The target was a DNA-binding protein from Alphaproteobacteria, possibly a single domain of it.

Target sequence: MMKLRTAAQYCDLAPANFMREVAAGRLSLPVQLGGDDHWDREALDLDLSRLSGAVDDWRKDQPGLAAA

Starting antibody Fv: VH: EVQLVESGGGLVQPGGSLRLSCAASGFTINDKPMVWVRQAPGKGLEWVAFIDGEEDDEYYADTMKGRFTISRDNSKNTLYLQMNSLRAEDTAVYYCTRVSYSTLAFDVWGQGTLVTVSS VL: DIQMTQSPSSLSASVGDRVTITCSASSSYRYIYWYQQKPGKSPKPWIYRNSNLASGVPSRFSGSGSGTDFTLTISSLQPEDFATYYCQHNDYEPSTFGQGTKVEIK

Co-folded model of the target and the binder:
């Protein structure tokens, strides 16, 4: 589990650009842990795999469906 | 209880200035994205200014650029909107609100403070 | 700059009616948000990311849509639902609200 700055660095993004990708639905939303927002590393790994095409993303064929 | 309380509104003449305050309780505004939204009497909601939680970068609606400044004082847990060169069309209730990282909705709103710009 | 257009601007309905409000964006967008505002009160988050109900929102509310066209539906209108509803596009720092839809009794 990673806080915002660590999660953004993990994806090699500036924090504000990371948040724009989250707002766009390309990266997953955080969960609450210890009263603060954290990103699950495995969820981000899956997001990145879908974006890179390493994992077949059936949602690309379903307009209006997006990762949560 | 998570709460935002705006203050500093009032009657001001065109060309005048006001500073609005938004005191937060139940959470710290440090590293939180915060927004000012206004609503003219009988009209809809209008985004005014945004300060991000990451770098404190400031963003403004085009009609406010150069006239309004958003800022915060983390030691006082307070958000500010400095409004200069006020015009009649700036007459509105001004709300401060927080962006939720969990939903990306504006999840906490203050009660608003009325700014009236009239000669 | 994204423009959000709501339809209708106002409507009158009876308790028990099914009510549908639409929101159209000027370009395709993945997620939109809905807020409820009662007279003299600040807005409340109502639906986030198209279809997710905010905390405390009754299940008679639903949201749907994709691309440029989104809807908020109340399956059976209740007295406490008379309010103005706003849709919103939110790209994190730029944000745009629709002009609002006022839901009135009768």
């Amino acid at each position: 589990m990673m806080k915002l700055r660590t999660a953004a660095q993990y994806c090699d993004l500036a924090p504000a650009n990371f948040m724009r990708e989250v707002a766009a639905g390309r990266l997953s939303l955080p969960v609450q842990l210890g009263g603060d927002d954290h990103w699950d590393r495995e969820a981000l790994d899956l997001d990145l795999s879908r974006l890179s095409g390493a994992v077949d993303d059936w949602r690309k064929d379903q307009p209006g469906l997006a990762a949560a | 209880e998570v709460q935002l309380v705006e203050s500093g509104g009032g009657l001001v003449q065109p060309g005048g200035s006001l500073r609005l305050s938004c005191a937060a309780s139940g959470f710290t505004i440090n590293d939180k994205p915060m927004v000012w939204v206004r609503q003219a009497p009988g009209k809809g909601l209008e985004w005014v200014a945004f300060i991000d939680g990451e770098e404190d970068d400031e963003y403004y609606a085009d009609t406010m650029k150069g006239r309004f400044t958003i800022s915060r004082d983390n030691s006082k847990n307070t958000l500010y909107l400095q409004m200069n060169s006020l015009r009649a069309e700036d007459t509105a209730v001004y709300y401060c609100t927080r962006v939720s990282y969990s939903t990306l909705a504006f999840d906490v709103w203050g009660q608003g403070t009325l700014v009236t710009v009239s000669s | 700059d994204i423009q959000m257009t709501q339809s209708p601007s106002s409507l009158s309905a009876s308790v028990g009616d099914r009510v549908t409000i639409t929101c159209s964006a000027s370009s395709s967008y993945r997620y939109i948000y809905w807020y409820q505002q009662k007279p003299g009160k600040s807005p409340k988050p109502w639906i986030y990311r198209n279809s997710n109900l905010a905390s405390g929102v009754p299940s008679r509310f639903s949201g749907s849509g994709s691309g440029t066209d989104f809807t908020l539906t109340i399956s059976s209108l209740q007295p406490e639902d008379f309010a103005t509803y706003y849709c919103q596009h939110n790209d994190y720092e730029p944000s745009t609200f629709g002009q609002g839809t006022k839901v009135e009794i009768k």

The starting design could not be placed on the target with confidence. All structures and outcomes here were computed, and none was measured. Binder residues are marked HC (heavy chain) or LC (light chain), unmarked residues belong to the target, and numbering is sequential along each chain. Each candidate was built on and compared with the incumbent, the best design up to that point.

## Candidate 1

With HC Val99Leu + LC Arg30Lys, the Fv was predicted to bind much more tightly and became the incumbent. It now had a defined pose, in which LC Lys30 in CDR-L1 lay against Gly25 in a target loop. HC Leu99 in CDR-H3 made no consistent contact. With no earlier pose for comparison, neither substitution could be credited alone.

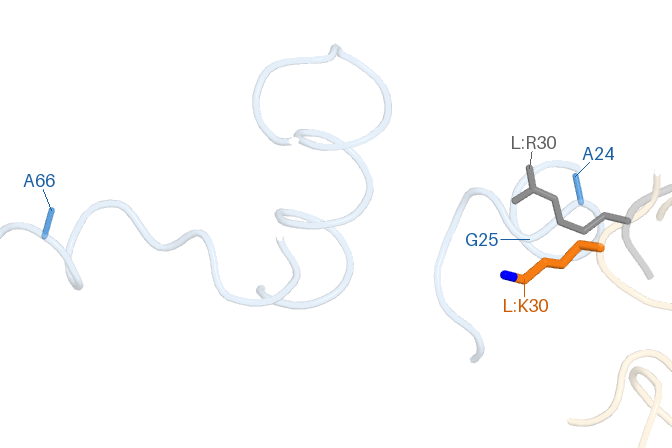
LC Arg30Lys near target Ala24 and Gly25, with the old side chain gray, the new one orange and target residues blue. Each close-up shows one of several predicted models, with close polar atoms joined by dashes; some don't hold up in repeat predictions, and the text doesn't count them.

## Candidate 2

HC Tyr101Arg + LC Tyr92Met was predicted to bind more weakly and was dropped. HC Arg101 kept the tyrosine's contacts with Leu4, Met19 and Asp37, but gained no salt bridge. In CDR-L3, LC Met92 held Met19 and Arg20 while losing Ala16. HC Leu104 also left Val22, and HC Asp31 came near the like-charged Asp36. Flexible chains may have covered this partly nonpolar surface less well than rings.

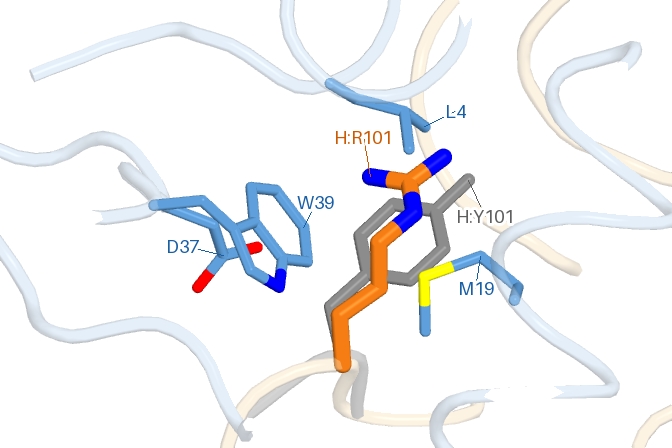
HC Tyr101Arg with target Leu4, Met19, Asp37 and Trp39.

## Candidate 3

HC Leu104Met + LC Tyr31Val gave tighter predicted binding, and both were carried forward. HC Met104 in CDR-H3 kept Val22 and Ala23, exchanging Leu29 for Met19. LC Val31 touched Ala24 as well as Gly25. Nearby, LC Tyr33 and LC Arg49 gained hydrogen bonds to the backbone of Ala23 and Val22, respectively, and framework LC Tyr48 met Leu29. The pair may have let the light chain settle closer around the end of this target helix.

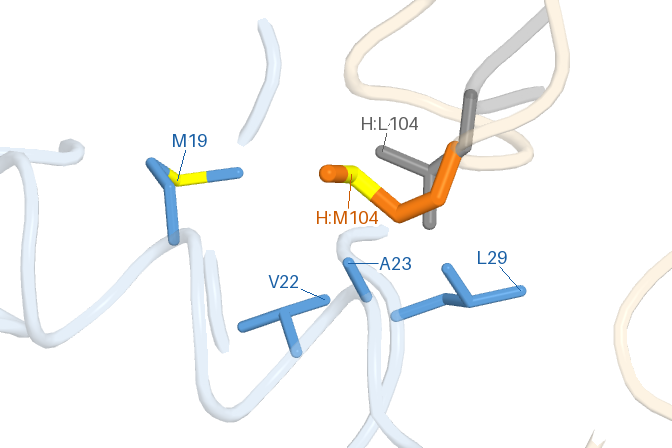
HC Leu104Met with target Met19, Val22, Ala23 and Leu29.

## Candidate 4

The candidate carrying HC Ser102Thr + HC Phe106Tyr + LC Tyr29Ile + LC Pro94Leu was predicted to bind more tightly and took over as incumbent. HC Ser102 had only grazed Leu29, Pro30, Gln32 and Asp37, whereas HC Thr102 hydrogen-bonded to the strand residues Gln32 and Asp37. Threonine's branching may have held its hydroxyl in place. The other three positions made no lasting contact before or after, though indirect effects remained possible.

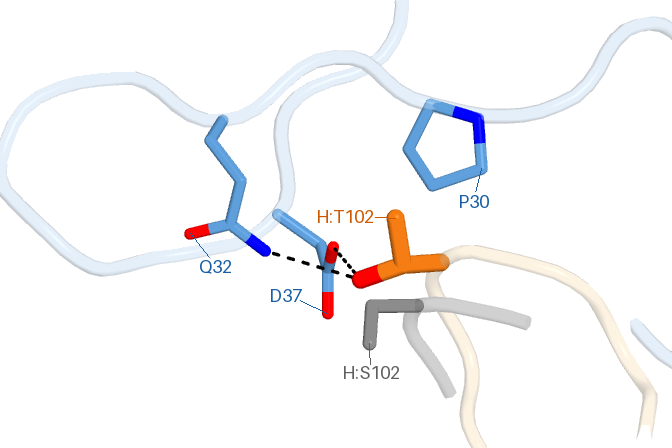
HC Ser102Thr with target Pro30, Gln32 and Asp37.

## Candidate 5

HC Asn30Ser + LC Asn50Thr left predicted binding about the same, and the incumbent stayed. These polar exchanges, in CDR-H1 and CDR-L2, involved no persistent target contact in either form.

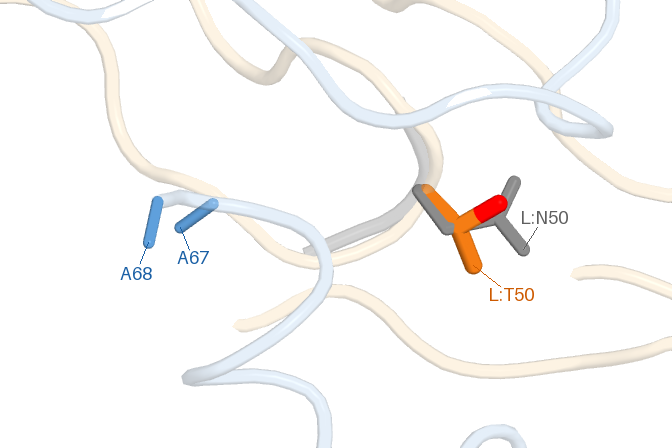
LC Asn50Thr near target Ala67 and Ala68.

## Candidate 6

For HC Asp52Gly + LC Asp91Ser + LC Tyr92Asp, predicted binding was much weaker, and the set was discarded. LC Tyr92 had covered Ala16, Met19 and Arg20. LC Asp92 instead made a backbone hydrogen bond with Arg20 and a salt bridge with Arg26, but sat near the like-charged Glu21. LC Ser91 only brushed Arg20, which the aspartate had lain against, and HC Gly52 lost a faint contact with Ala16. Arg20 gained HC Tyr59 as a neighbour but lost its salt bridge to LC Glu93. The new contacts apparently did not repay these losses.

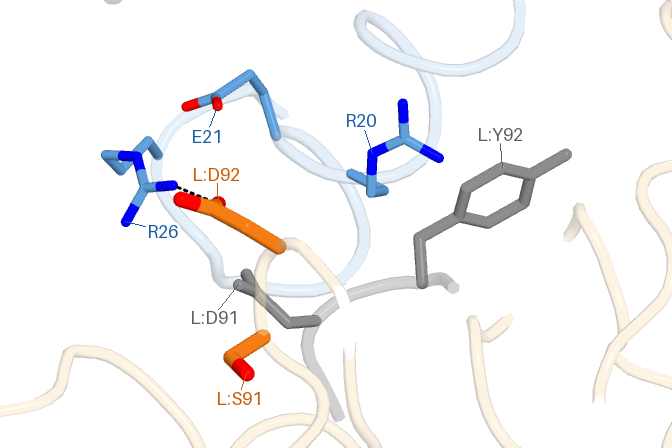
LC Tyr92Asp and LC Asp91Ser with target Arg20, Glu21 and Arg26, the old binder laid onto the new pose.

## Candidate 7

LC Lys30Leu + LC Asn50Thr was predicted to bind about as tightly as the incumbent, which was retained. LC Lys30 had touched Gly25 and Arg26, while LC Leu30 touched only Arg26. LC Thr50 again had no steady partner. A positive charge at LC position 30 therefore seemed dispensable.

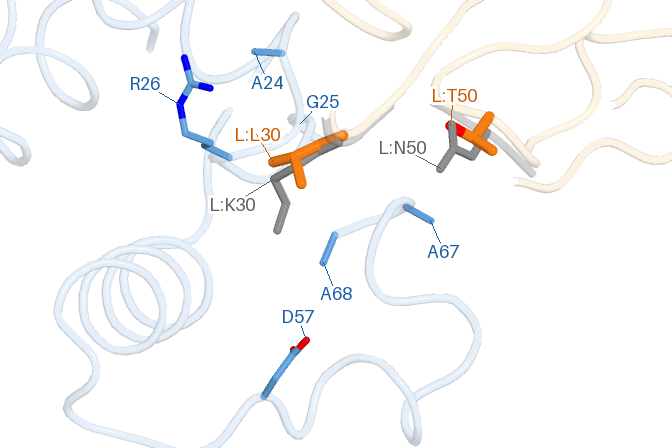
LC Lys30Leu and LC Asn50Thr with target Gly25, Arg26, Ala67 and Ala68.

## Candidate 8

Combining HC Asn30Ser + HC Ala105Thr + LC Ile32Val produced a new incumbent, predicted to bind more tightly. None of the three positions engaged the target consistently, before or after. Elsewhere, HC Lys32 formed a salt bridge with Asp37, HC Tyr101 gained contact with Asp37 and HC Met104 reached Leu29, while HC Glu54 left Pro15. The benefit was probably indirect, perhaps through loop positioning.

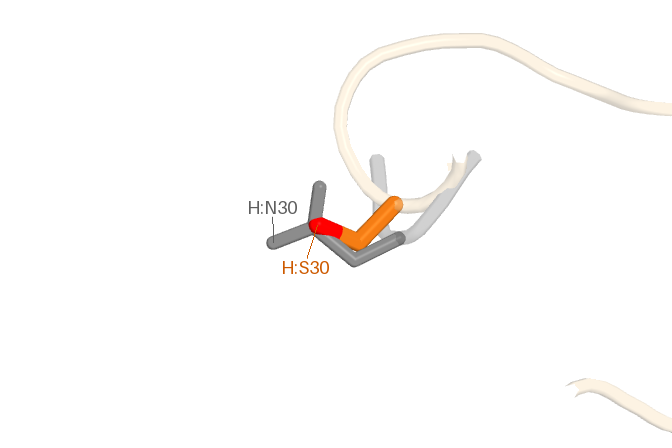
HC Asn30Ser, with no target residue close enough to be drawn.

## Candidate 9

LC Lys30Arg + LC Tyr33Phe + LC Tyr92Trp weakened predicted binding and was not kept. Lacking a hydroxyl, LC Phe33 lost the hydrogen bond to the Ala23 backbone. LC Trp92 retained Met19 and Arg20 but not Ala16, and LC Arg30 added contact with the like-charged Arg26. The HC Lys32 bridge to Asp37 and the LC Arg49 contact with Gly25 also disappeared, while HC Glu54 regained Pro15. Losing either tyrosine could have contributed.

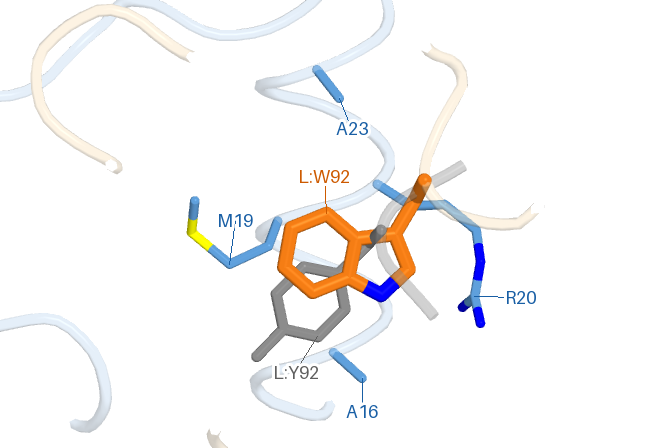
LC Tyr92Trp with target Ala16, Met19, Arg20 and Ala23.

## Candidate 10

HC Asp52Gln + HC Tyr101Asp + LC Asn90Ala + LC Tyr92Phe was predicted to bind far more weakly and was set aside. The pose shifted. HC Asp101 gave up the ring's packing on Leu4, Met19 and Asp37 and put a negative charge beside Asp37, a likely penalty. Even the conservative LC Phe92 lost Ala16, which HC Gln52 now lay against. LC position 90 still only skimmed Ala23 and Ala24. HC Lys32 parted from Asp37, HC Glu54 from Leu4 and HC Met104 from Leu29.

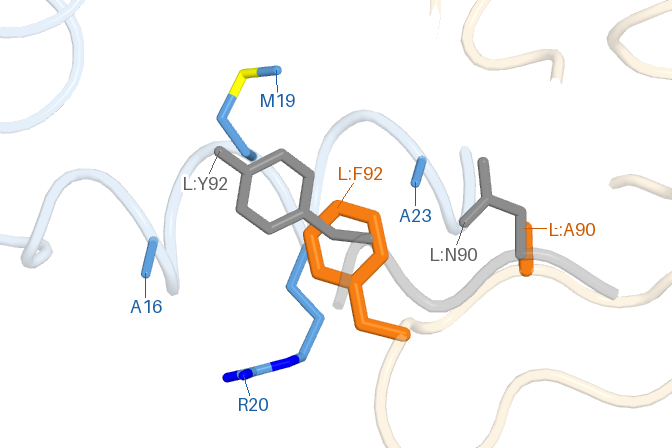
LC Tyr92Phe and LC Asn90Ala with target Ala16, Met19, Arg20 and Ala23.

## Candidate 11

HC Tyr59Val + HC Tyr101Asn + LC Val31Asn + LC Arg49Gln left the incumbent in place, with much weaker predicted binding. HC Asn101 hydrogen-bonded to Asp37 and kept Met19, but no longer reached Leu4. LC Asn31 traded packing on Ala24 and Gly25 for hydrogen bonds to the backbone of Ala23 and Ala24. LC Gln49 kept only Leu29, losing Gly25 and the arginine's bonds to the Val22 and Leu27 backbone. HC Val59 lost a glancing contact with Arg20.

Three further links went: HC Lys32 to Asp37, HC Glu54 to Leu4 and LC Tyr92 to Ala16. New hydrogen bonds, which must displace water, seemingly could not offset so many losses.

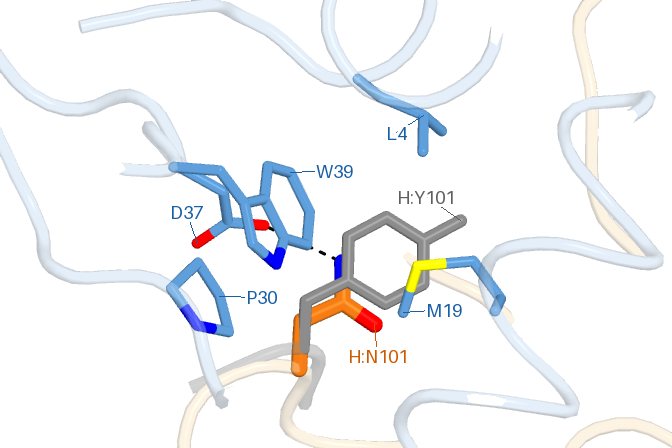
HC Tyr101Asn with target Leu4, Met19, Pro30, Asp37 and Trp39.

## Candidate 12

With HC Glu54Phe + LC Val31Met, the design was predicted to bind more weakly, and neither was adopted. In CDR-H2, HC Phe54 spread over Leu4, Pro15, Ala16 and Met19, but sacrificed the glutamate's salt bridge with Arg5. LC Met31 kept the valine's contacts, and LC Lys30 picked up Arg26. Asp37 lost both HC Lys32 and HC Tyr101, and Leu29 lost HC Met104. The added nonpolar contact may have come at the expense of neighbouring loops' fit.

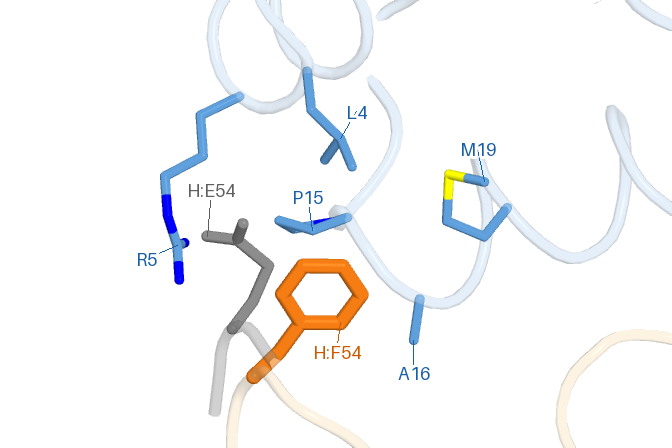
HC Glu54Phe with target Leu4, Arg5, Pro15, Ala16 and Met19.

## Candidate 13

LC Val31Phe + LC Leu94Pro was predicted to bind much more weakly and went no further. No reliable pose remained. LC Val31 had rested on Ala24 and Gly25, while LC Leu94 had no regular partner. Crowding by the ring or stiffening by proline was possible, but earlier incumbents had held a pose with both LC Tyr31 and LC Pro94, so the cause stayed unclear.

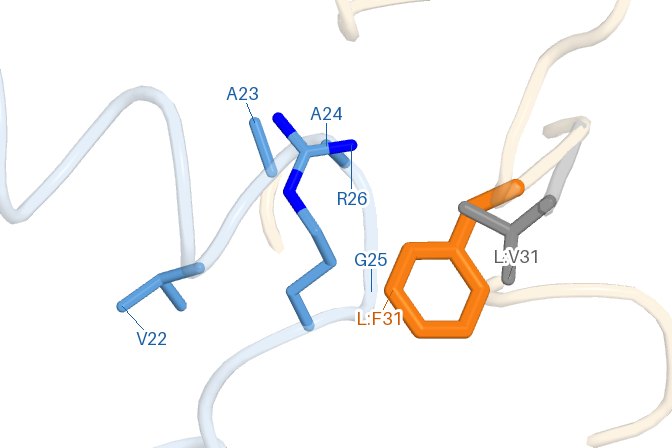
LC Val31Phe near target Ala23, Ala24 and Gly25, the variant laid onto the earlier design's pose.

## Candidate 14

HC Pro33Thr + LC Lys30Arg + LC Ala54Leu + LC Glu93Pro made little difference to predicted binding, so the incumbent stood. LC Pro93 lost the glutamate's salt bridge with Arg20, but LC Asp91 formed one instead, plausibly compensating. LC Arg30 moved from Gly25 to the like-charged Arg26, and the other two positions remained without steady contacts. LC Asn90 gained Ala23. Meanwhile HC Asp31 approached Asp36, HC Lys32 lost Asp37 and HC Tyr101 lost Leu4, suggesting that neither lost contact was indispensable.

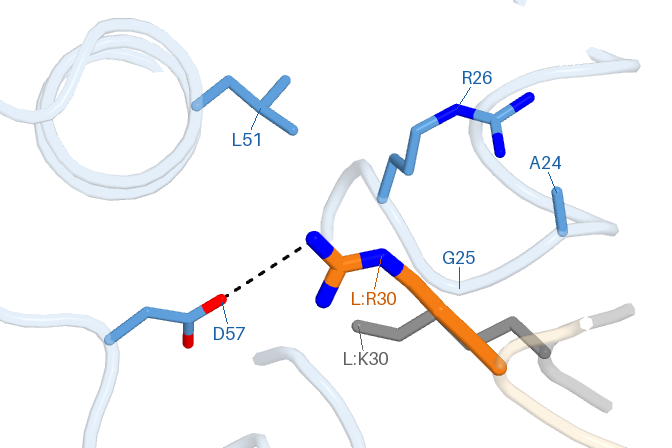
LC Lys30Arg with target Ala24, Gly25 and Arg26.

## Candidate 15

Predicted binding was essentially unchanged by HC Glu54Asp + HC Glu55Lys + LC Arg49Thr, and they were not carried forward. HC Asp54 preserved a salt bridge with Arg5 but lost Leu4, while HC Lys55 gave up the second bridge to Arg5. LC Thr49 only grazed Leu29, losing Gly25 and both backbone hydrogen bonds. One acid may have sufficed for Arg5, but the contacts did not explain why the other losses cost so little.

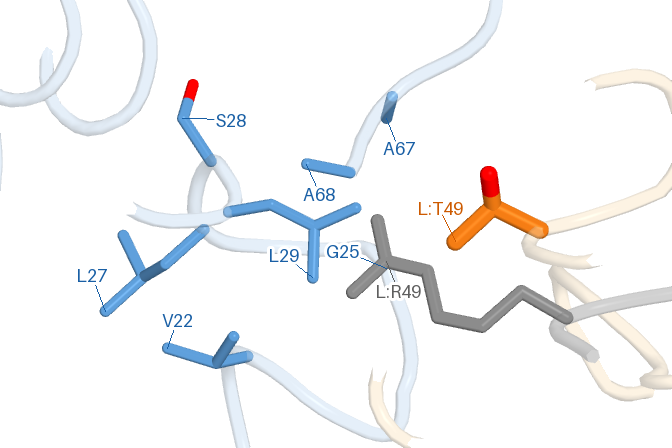
LC Arg49Thr with target Val22, Gly25, Leu27 and Leu29.

## The resulting design

Candidate 8 was the best overall, retaining the substitutions of candidates 1, 3 and 4. It had a confidently modelled interface and was predicted to bind much more tightly than the start.

Final sequence: VH: EVQLVESGGGLVQPGGSLRLSCAASGFTISDKPMVWVRQAPGKGLEWVAFIDGEEDDEYYADTMKGRFTISRDNSKNTLYLQMNSLRAEDTAVYYCTRLSYTTMTYDVWGQGTLVTVSS VL: DIQMTQSPSSLSASVGDRVTITCSASSSIKVVYWYQQKPGKSPKPWIYRNSNLASGVPSRFSGSGSGTDFTLTISSLQPEDFATYYCQHNDYELSTFGQGTKVEIK

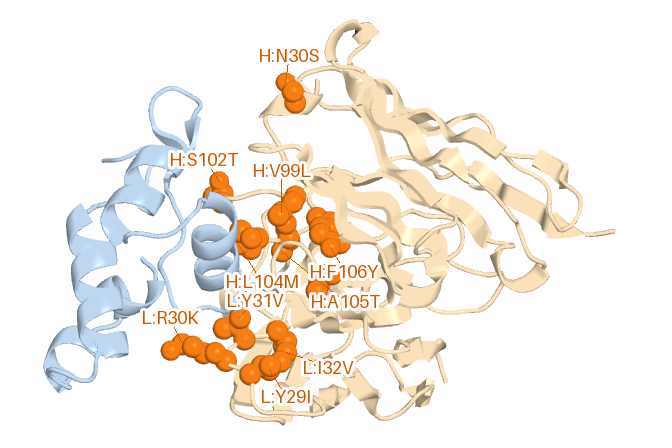
The whole final complex, with the target pale blue, the binder pale orange and side chains that differ from the start as orange spheres.

## What the predictions favored

The predictions favored nonpolar cover centred on Met19: HC Tyr101 over Leu4, Met19 and Asp37, LC Tyr92 over Ala16, Met19 and Arg20, and HC Met104 across Met19, Val22, Ala23 and Leu29, with LC Tyr48 also on Leu29. Every candidate replacing HC Tyr101 or LC Tyr92 was predicted to bind more weakly, although each carried other substitutions. At the helix end, the preferred arrangement was compact LC Val31 against Ala24 and Gly25, with the LC Tyr33 hydroxyl bonded to the Ala23 backbone.

Around this centre, the models favored a hydroxyl from HC Thr102 for Gln32 and Asp37, an acid at HC position 54 for Arg5, and an acid in CDR-L3 for Arg20. HC Lys32, HC Glu55, LC Lys30 and LC Arg49 added contacts, but each was replaced or disengaged in some candidate with little net change.

The predictions argued against a negative charge at HC position 101 beside Asp37 or LC position 92 beside Glu21, against trading established packing for new polar bonds, and against adding bulk at the expense of the acid facing Arg5.